Mutating a minibinder against a DUF6916 domain protein

The target is a DUF6916 domain-containing protein from Maricaulis: MKKTDQLTAQDFQALVGATFQLAHKPVSLDSVDIREAPTPEHRAPASITFVADEEIDVDHGTHLLSHPELGDHLLHIHRVNGGDKPTYELIIG

The starting binder has 78 residues: MSEEEFEERKREAYRNFSELLQRFNEGEISKEEFRRLFEEIIREFEEILPELNEEQRKTAIDVIFALDFAFEKHENAR

Structure prediction before any mutation:
Amino acid sequence: MKKTDQLTAQDFQALVGATFQLAHKPVSLDSVDIREAPTPEHRAPASITFVADEEIDVDHGTHLLSHPELGDHLLHIHRVNGGDKPTYELIIG
Amino acid sequence: MSEEEFEERKREAYRNFSELLQRFNEGEISKEEFRRLFEEIIREFEEILPELNEEQRKTAIDVIFALDFAFEKHENAR
């Protein structure tokens, strides 16, 4: 499994539609938006969106994100606007 | 810069962006104010660049690109 700083947008893109655990609560990976890296030496920026059935008590900050394929990672995740369901964004940079 | 301090500065930049985004999404600030305050977050983060080693500076630039992308995505969504 990769270290947290080695995760890429492509790792998540392969898992769109899968169930993850955010702070030990289920969320679905809804979308991955990727921008081409400005130079080849830099990591491609990405915005990764998760949707939950119920509000998850995650304030802005570092939270545990888990999936069997990727392992456990402490990542900055915040609430965003997203239709009818609670929606959360992970920024990769 | 020490790794502990660099990690704290990254967390602070992300936290400040998240709080700013919440204010924008709740209608507390305009699109123009969202942009102005976002630019302040970036400027504050950029102030540490001279204190960073090569590896840290590369990572900091990646953080700036990621925040810029997220900002543009949310600014254009409203």
């Amino acid at each position: 499994m990769k270290k947290t700083d080695q995760l890429t947008a492509q790792d998540f893109q392969a898992l769109v539609g899968a169930t993850f655990q955010l702070a030990h609560k289920p969320v679905s990976l809804d979308s991955v938006d990727i921008r081409e890296a400005p130079t080849p030496e830099h990591r491609a920026p990405a915005s990764i969106t998760f949707v939950a059935d119920e509000e998850i008590d995650v304030d802005h900050g570092t939270h545990l994100l888990s999936h069997p394929e990727l392992g456990d990672h402490l990542l900055h995740i915040h609430r965003v606007n997203g239709g009818d369901k609670p929606t959360y964004e992970l920024i990769i940079g | 810069m020490s790794e502990e301090e660099f990690e704290e500065r990254k967390r602070e930049a992300y936290r400040n962006f998240s709080e700013l985004l919440q204010r924008f999404n709740e209608g507390e600030i305009s699109k123009e104010e969202f942009r102005r305050l976002f630019e302040e977050i970036i400027r504050e983060f950029e102030e540490i660049l001279p204190e960073l080693n090569e590896e840290q500076r590369k990572t900091a630039i990646d953080v700036i690109f990621a925040l810029d992308f997220a900002f543009e995505k949310h600014e254009n969504a409203r």

The site combines target strand residues, including D33, S47, H76, E89 and I91, with loop residues such as R35, H42, R43, P45, H60 and N81. The binder meets it with helices 1 and 3. All structures and binding outcomes here come from computation, not measurement. Each design mutates the template, meaning the best binder so far.

Is N25Q likely to gain or lose affinity for the target? It is predicted to gain. On binder helix 1, N25 only rests against the target's N81. Glutamine, a carbon longer, also reaches target V80 and forms backbone-mediated hydrogen bonds with N81, which probably explains the gain. N25Q joins the template.

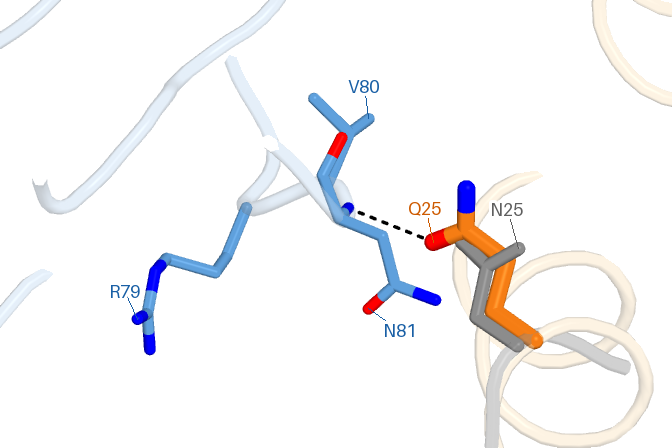
N25Q beside target R79, V80 and N81, with the old side chain gray, the new one orange and target residues blue. Only one of the repeated predictions is pictured each time, with dashes for its possible hydrogen bonds; a bond that most other predictions lack is treated as absent in the text.

Is R57Q an upgrade? No, it is a predicted sidegrade. Neither side chain at this helix 3 position keeps in contact with the target, so the lost positive charge seems to matter little. The template keeps R57.

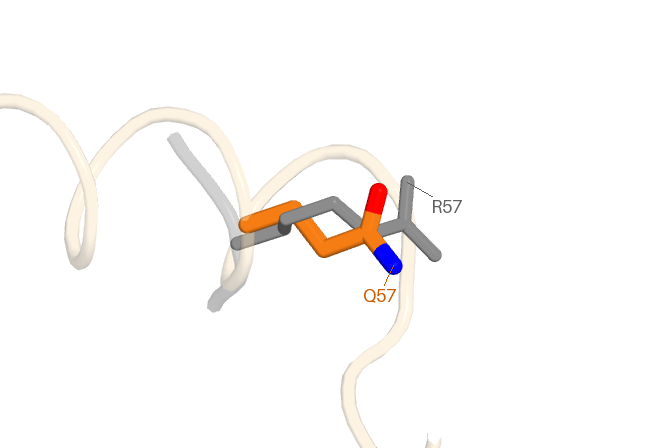
R57Q, with no target residue near enough to draw.

Is F65Y an upgrade over the template for binding? No, it is modelled as a sideways move. Both rings lie against the target's P38 and H42 from helix 3, and the added hydroxyl finds no partner on the target. F65 stays.

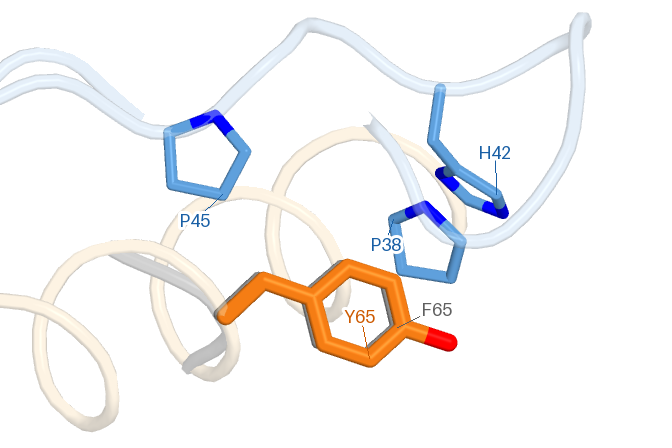
F65Y with target P38, H42 and P45.

Does R11S reduce the binder's affinity? No, it is predicted to raise it. R11, on helix 1, only grazes the target's T62, whereas serine hydrogen-bonds to target H76. Binder S18 trades its hydrogen bonds to the target's H76 and H78 for one to H60, which binder R15 now also touches. A small polar residue may let the helix settle better along these histidines. R11S is carried forward with N25Q.

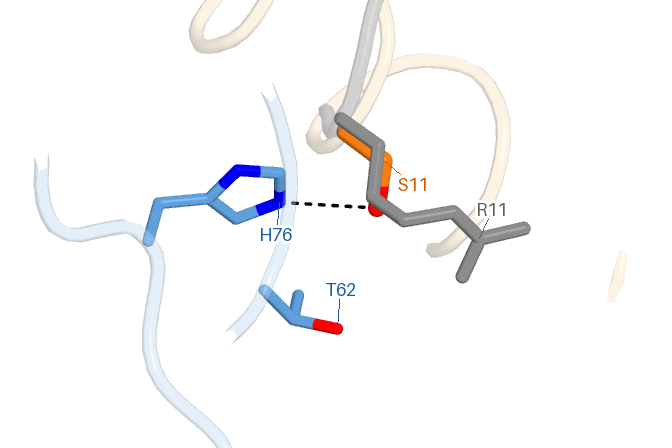
R11S with target T62 and H76.

Is binding preserved, improved or reduced following F65N? It is predicted to be preserved. Asparagine gives up the ring's packing against target P38 and H42 and just brushes P38 and P45, while binder K58 gains contact with target E41. With tyrosine also tolerated, this position appears undemanding. The template is unchanged.

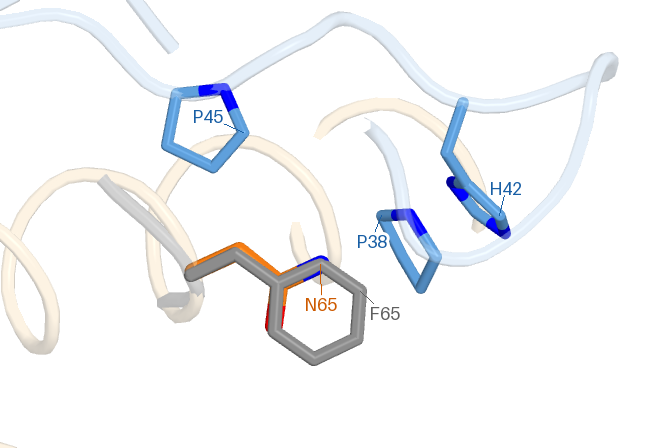
F65N with target P38, H42 and P45.

Is D62L likely to gain or lose affinity? It is likely to lose some, by prediction. D62, on helix 3, hydrogen-bonds to the target's H42 and to the backbone of R43. Leucine sits against target R43, P45 and G93, but its side chain can make neither bond. New hydrogen bonds from binder Y14 and K58 apparently do not make up for the missing carboxylate. D62 stays.

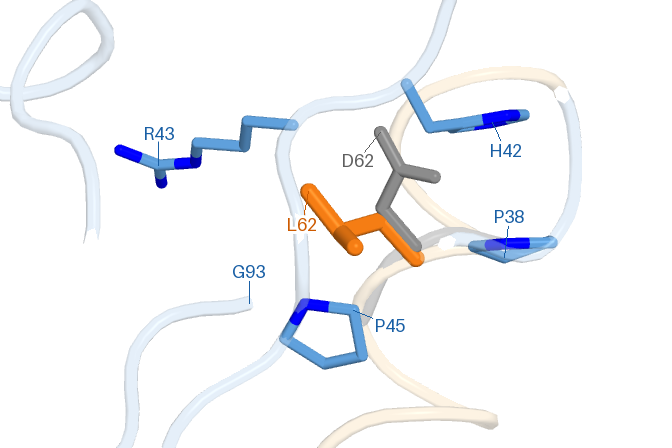
D62L with target P38, H42, R43, P45 and G93.

Is Q25E an upgrade? No, the prediction makes it more of a sidegrade. Glutamate retains the packing against target V80 and N81 and the hydrogen bonds to N81. Since both outreach the original asparagine, length seems to count for more than charge. The template keeps Q25.

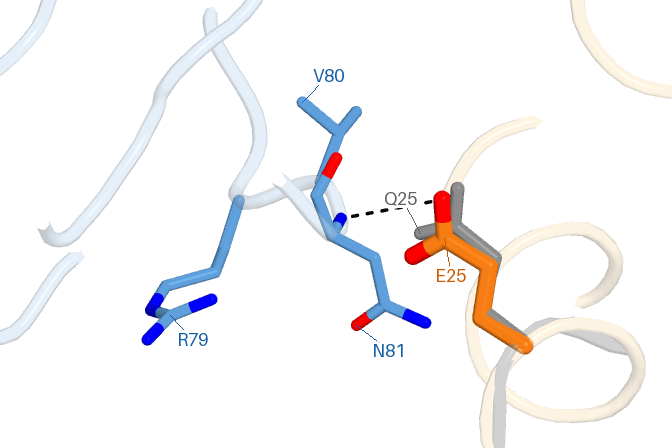
Q25E with target R79, V80 and N81.

Is D68G an upgrade over the template? No, computed binding stays about level. D68, on helix 3, only skims the target's R35, and glycine has no lasting target contact. Despite their opposite charges, D68 and R35 seem to offer each other little. The mutation is not kept.

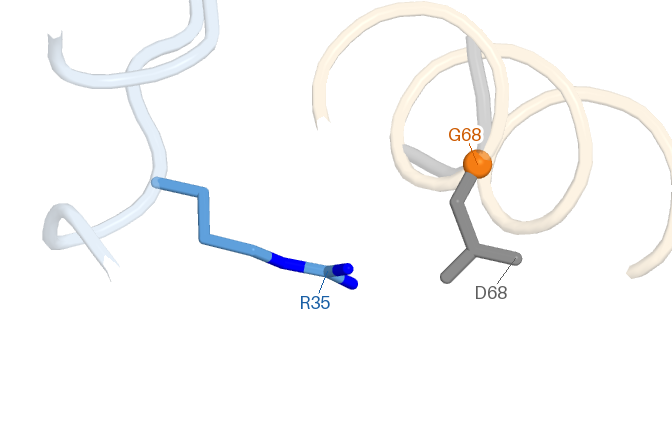
D68G with target R35.

Does H74Y reduce affinity for the target? Yes, the predicted loss is large. Like histidine, tyrosine at this helix 3 position touches the target's V80 and E89 and hydrogen-bonds to E89, so its own contacts do not explain the drop. On helix 1, however, S11 loses its bond to target H76, and S18 switches from target H60 to H78. The larger ring may shift how the whole binder sits. H74 stays.

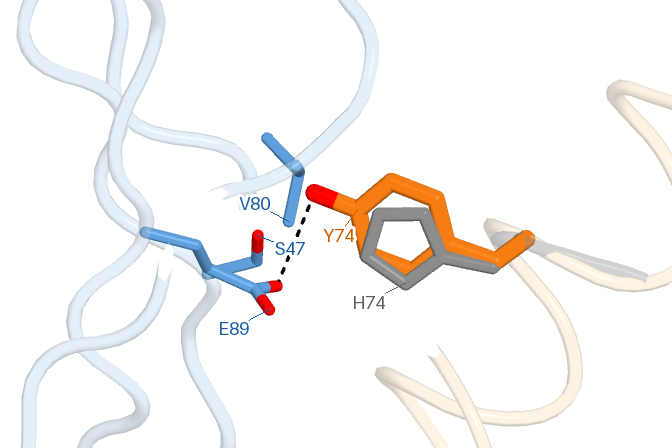
H74Y with target S47, V80 and E89.

Is binding preserved, improved or reduced following L67F? It is expected to be preserved. Leucine and phenylalanine alike make only glancing contact with target I91 from helix 3, so the ring adds no evident packing. Binder Y14 loses its own contact with I91 at no clear cost. The template keeps L67.

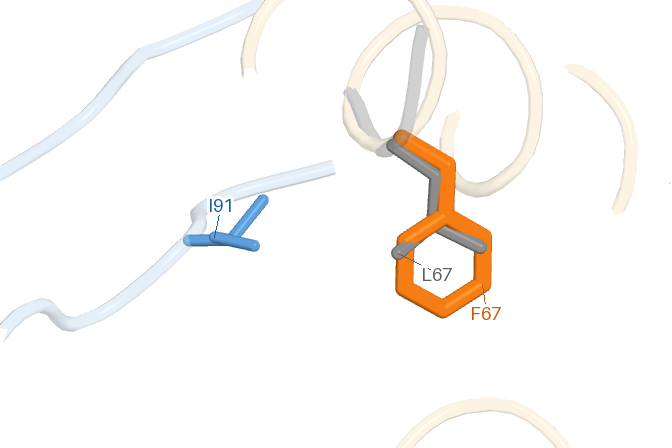
L67F with target I91.

Is E72Q likely to gain or lose affinity? Neither, as predicted affinity holds. The salt bridge from this helix 3 glutamate to the target's R35 becomes a hydrogen bond, suggesting that a neutral polar partner serves the arginine about as well. E72 remains.

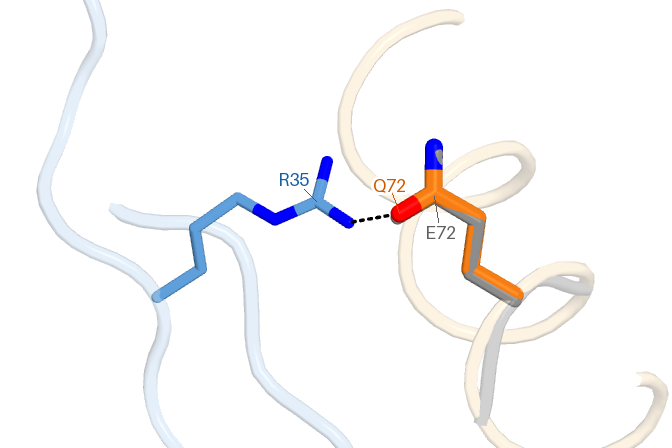
E72Q with target R35.

Is A66D an upgrade? No, it is a predicted downgrade. A66, on helix 3, lightly touches the target's P45, I91, I92 and G93. Aspartate presses on I91 and forms a salt bridge with target R43, but binder D62 loses its bond to the R43 backbone, and S11 its bond to target H76. A larger, charged group probably crowds this mostly nonpolar spot and disturbs its neighbour. A66 stays.

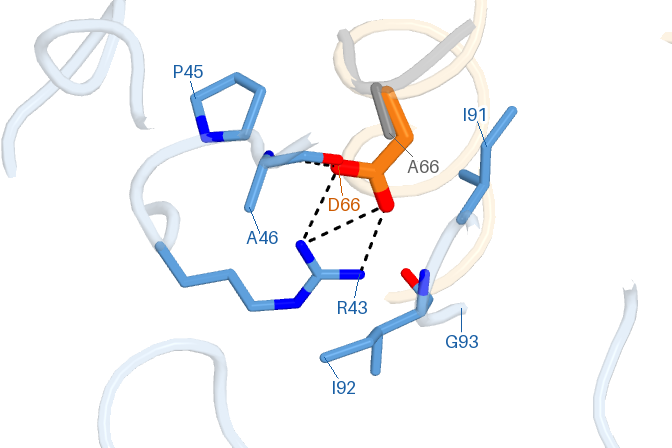
A66D with target R43, P45, A46, I91, I92 and G93.

Is L21V an upgrade over the template for binding? No, it is modelled as a step down. L21, on helix 1, brushes the target's H78, V80 and E89, while the shorter valine reaches only V80. Such light contacts are an incomplete explanation, and valine's poorer fit to helices may contribute. The template keeps L21.

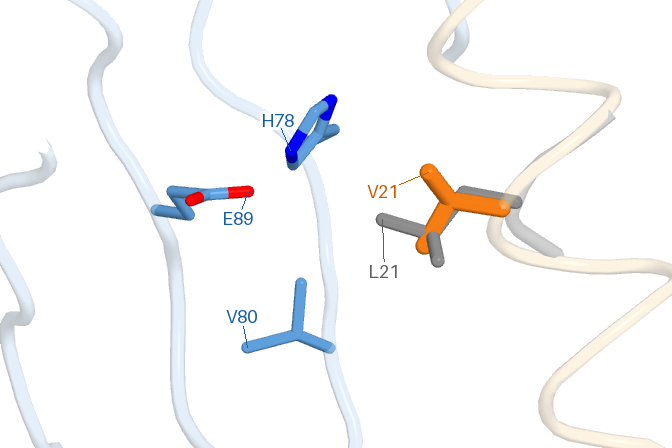
L21V with target H78, V80 and E89.

Does F69L reduce the binder's affinity? Yes, sharply, according to the prediction. From helix 3, F69 spreads across the target's D33, I34, R35, P45, A46 and S47. Leucine holds on to R35, P45 and A46 alone, and the helix 1 contacts with the target histidines rearrange. Being hydrophobic seems insufficient without the ring's broad, flat face. F69 stays.

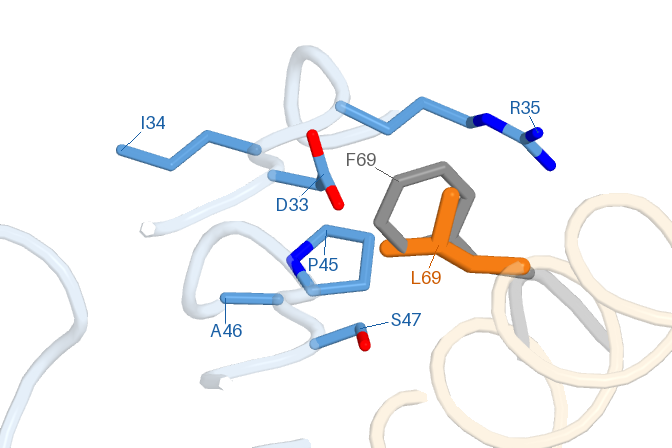
F69L with target D33, I34, R35, P45, A46 and S47.

Is binding preserved, improved or reduced following D62E? It is computed to be preserved. Glutamate loses the hydrogen bond to target H42, but keeps the one to the R43 backbone and adds a salt bridge with R43. Set beside the leucine result, this suggests that the target loop prefers a carboxylate and accepts either length. The template keeps D62.

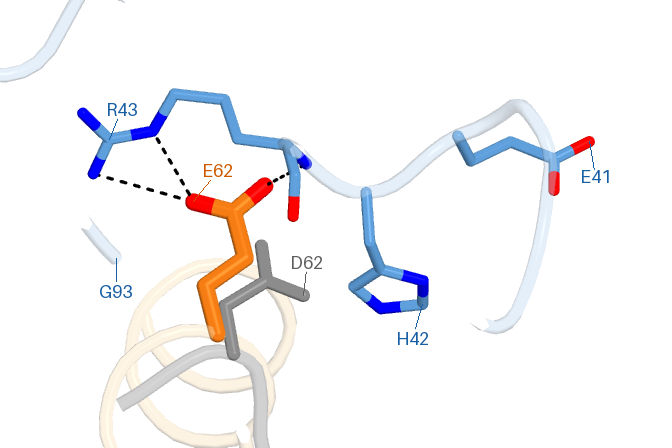
D62E with target E41, H42, R43 and G93.

Is F69Q likely to gain or lose affinity? It is predicted to lose a great deal. Glutamine hydrogen-bonds to target R35, but of the patch under the ring it covers only R35 and P45. The salt bridges from binder E72 to target R35 and from binder K73 to target D33 also break, though K73 finds target E89. As with leucine, lost coverage is the likely cause, and the mutation is dropped.

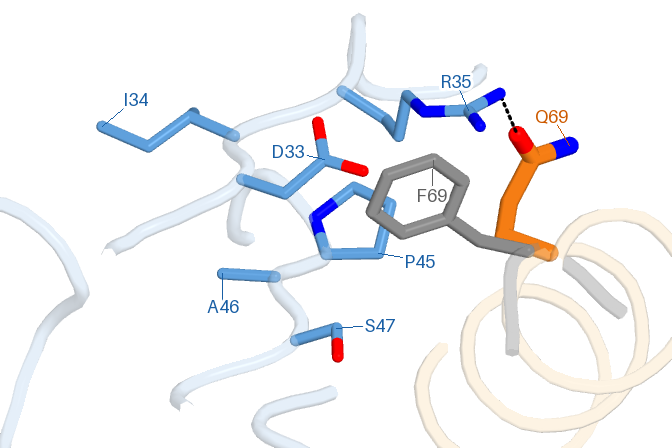
F69Q with target D33, I34, R35, P45, A46 and S47.

The best design overall carries R11S and N25Q. Its predicted binding is far better than that of the starting binder, and its interface is modelled with confidence: MSEEEFEERKSEAYRNFSELLQRFQEGEISKEEFRRLFEEIIREFEEILPELNEEQRKTAIDVIFALDFAFEKHENAR

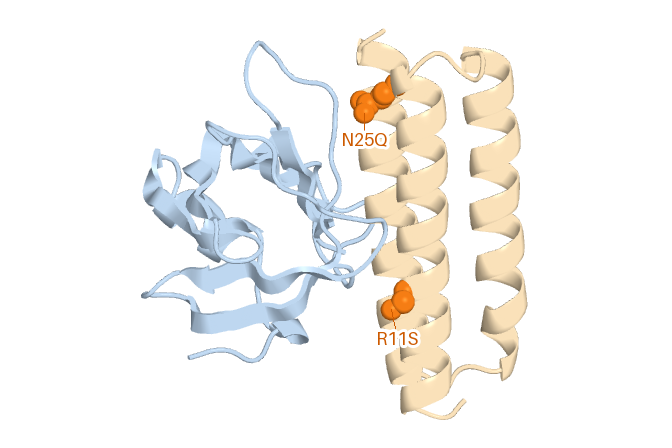
The final complex, with the target pale blue, the binder pale orange and the side chains that differ from the start as orange spheres.

So what does this target want from a binder? On helix 3, the predictions favor phenylalanine at 69 to cover the patch around target R35 and P45, histidine at 74 beside target V80 and E89, a carboxylate at 62 for the target's H42 and R43 loop, and a small alanine at 66. On helix 1, they favor serine at 11 for target H76, leucine at 21, and glutamine or glutamate at 25 to reach target V80 and N81. Binder Y14, F17, S18, Q22 and K73 also line the modelled interface, but are never mutated here.

The predictions tolerate the substitutions tried at binder positions 57, 65, 67, 68 and 72. They argue against replacing the ring at 69 with leucine or glutamine, enlarging 74 to tyrosine, putting leucine at 62 or aspartate at 66, and shortening 21 to valine. A new salt bridge or hydrogen bond need not improve predicted binding when it comes at the expense of existing contacts.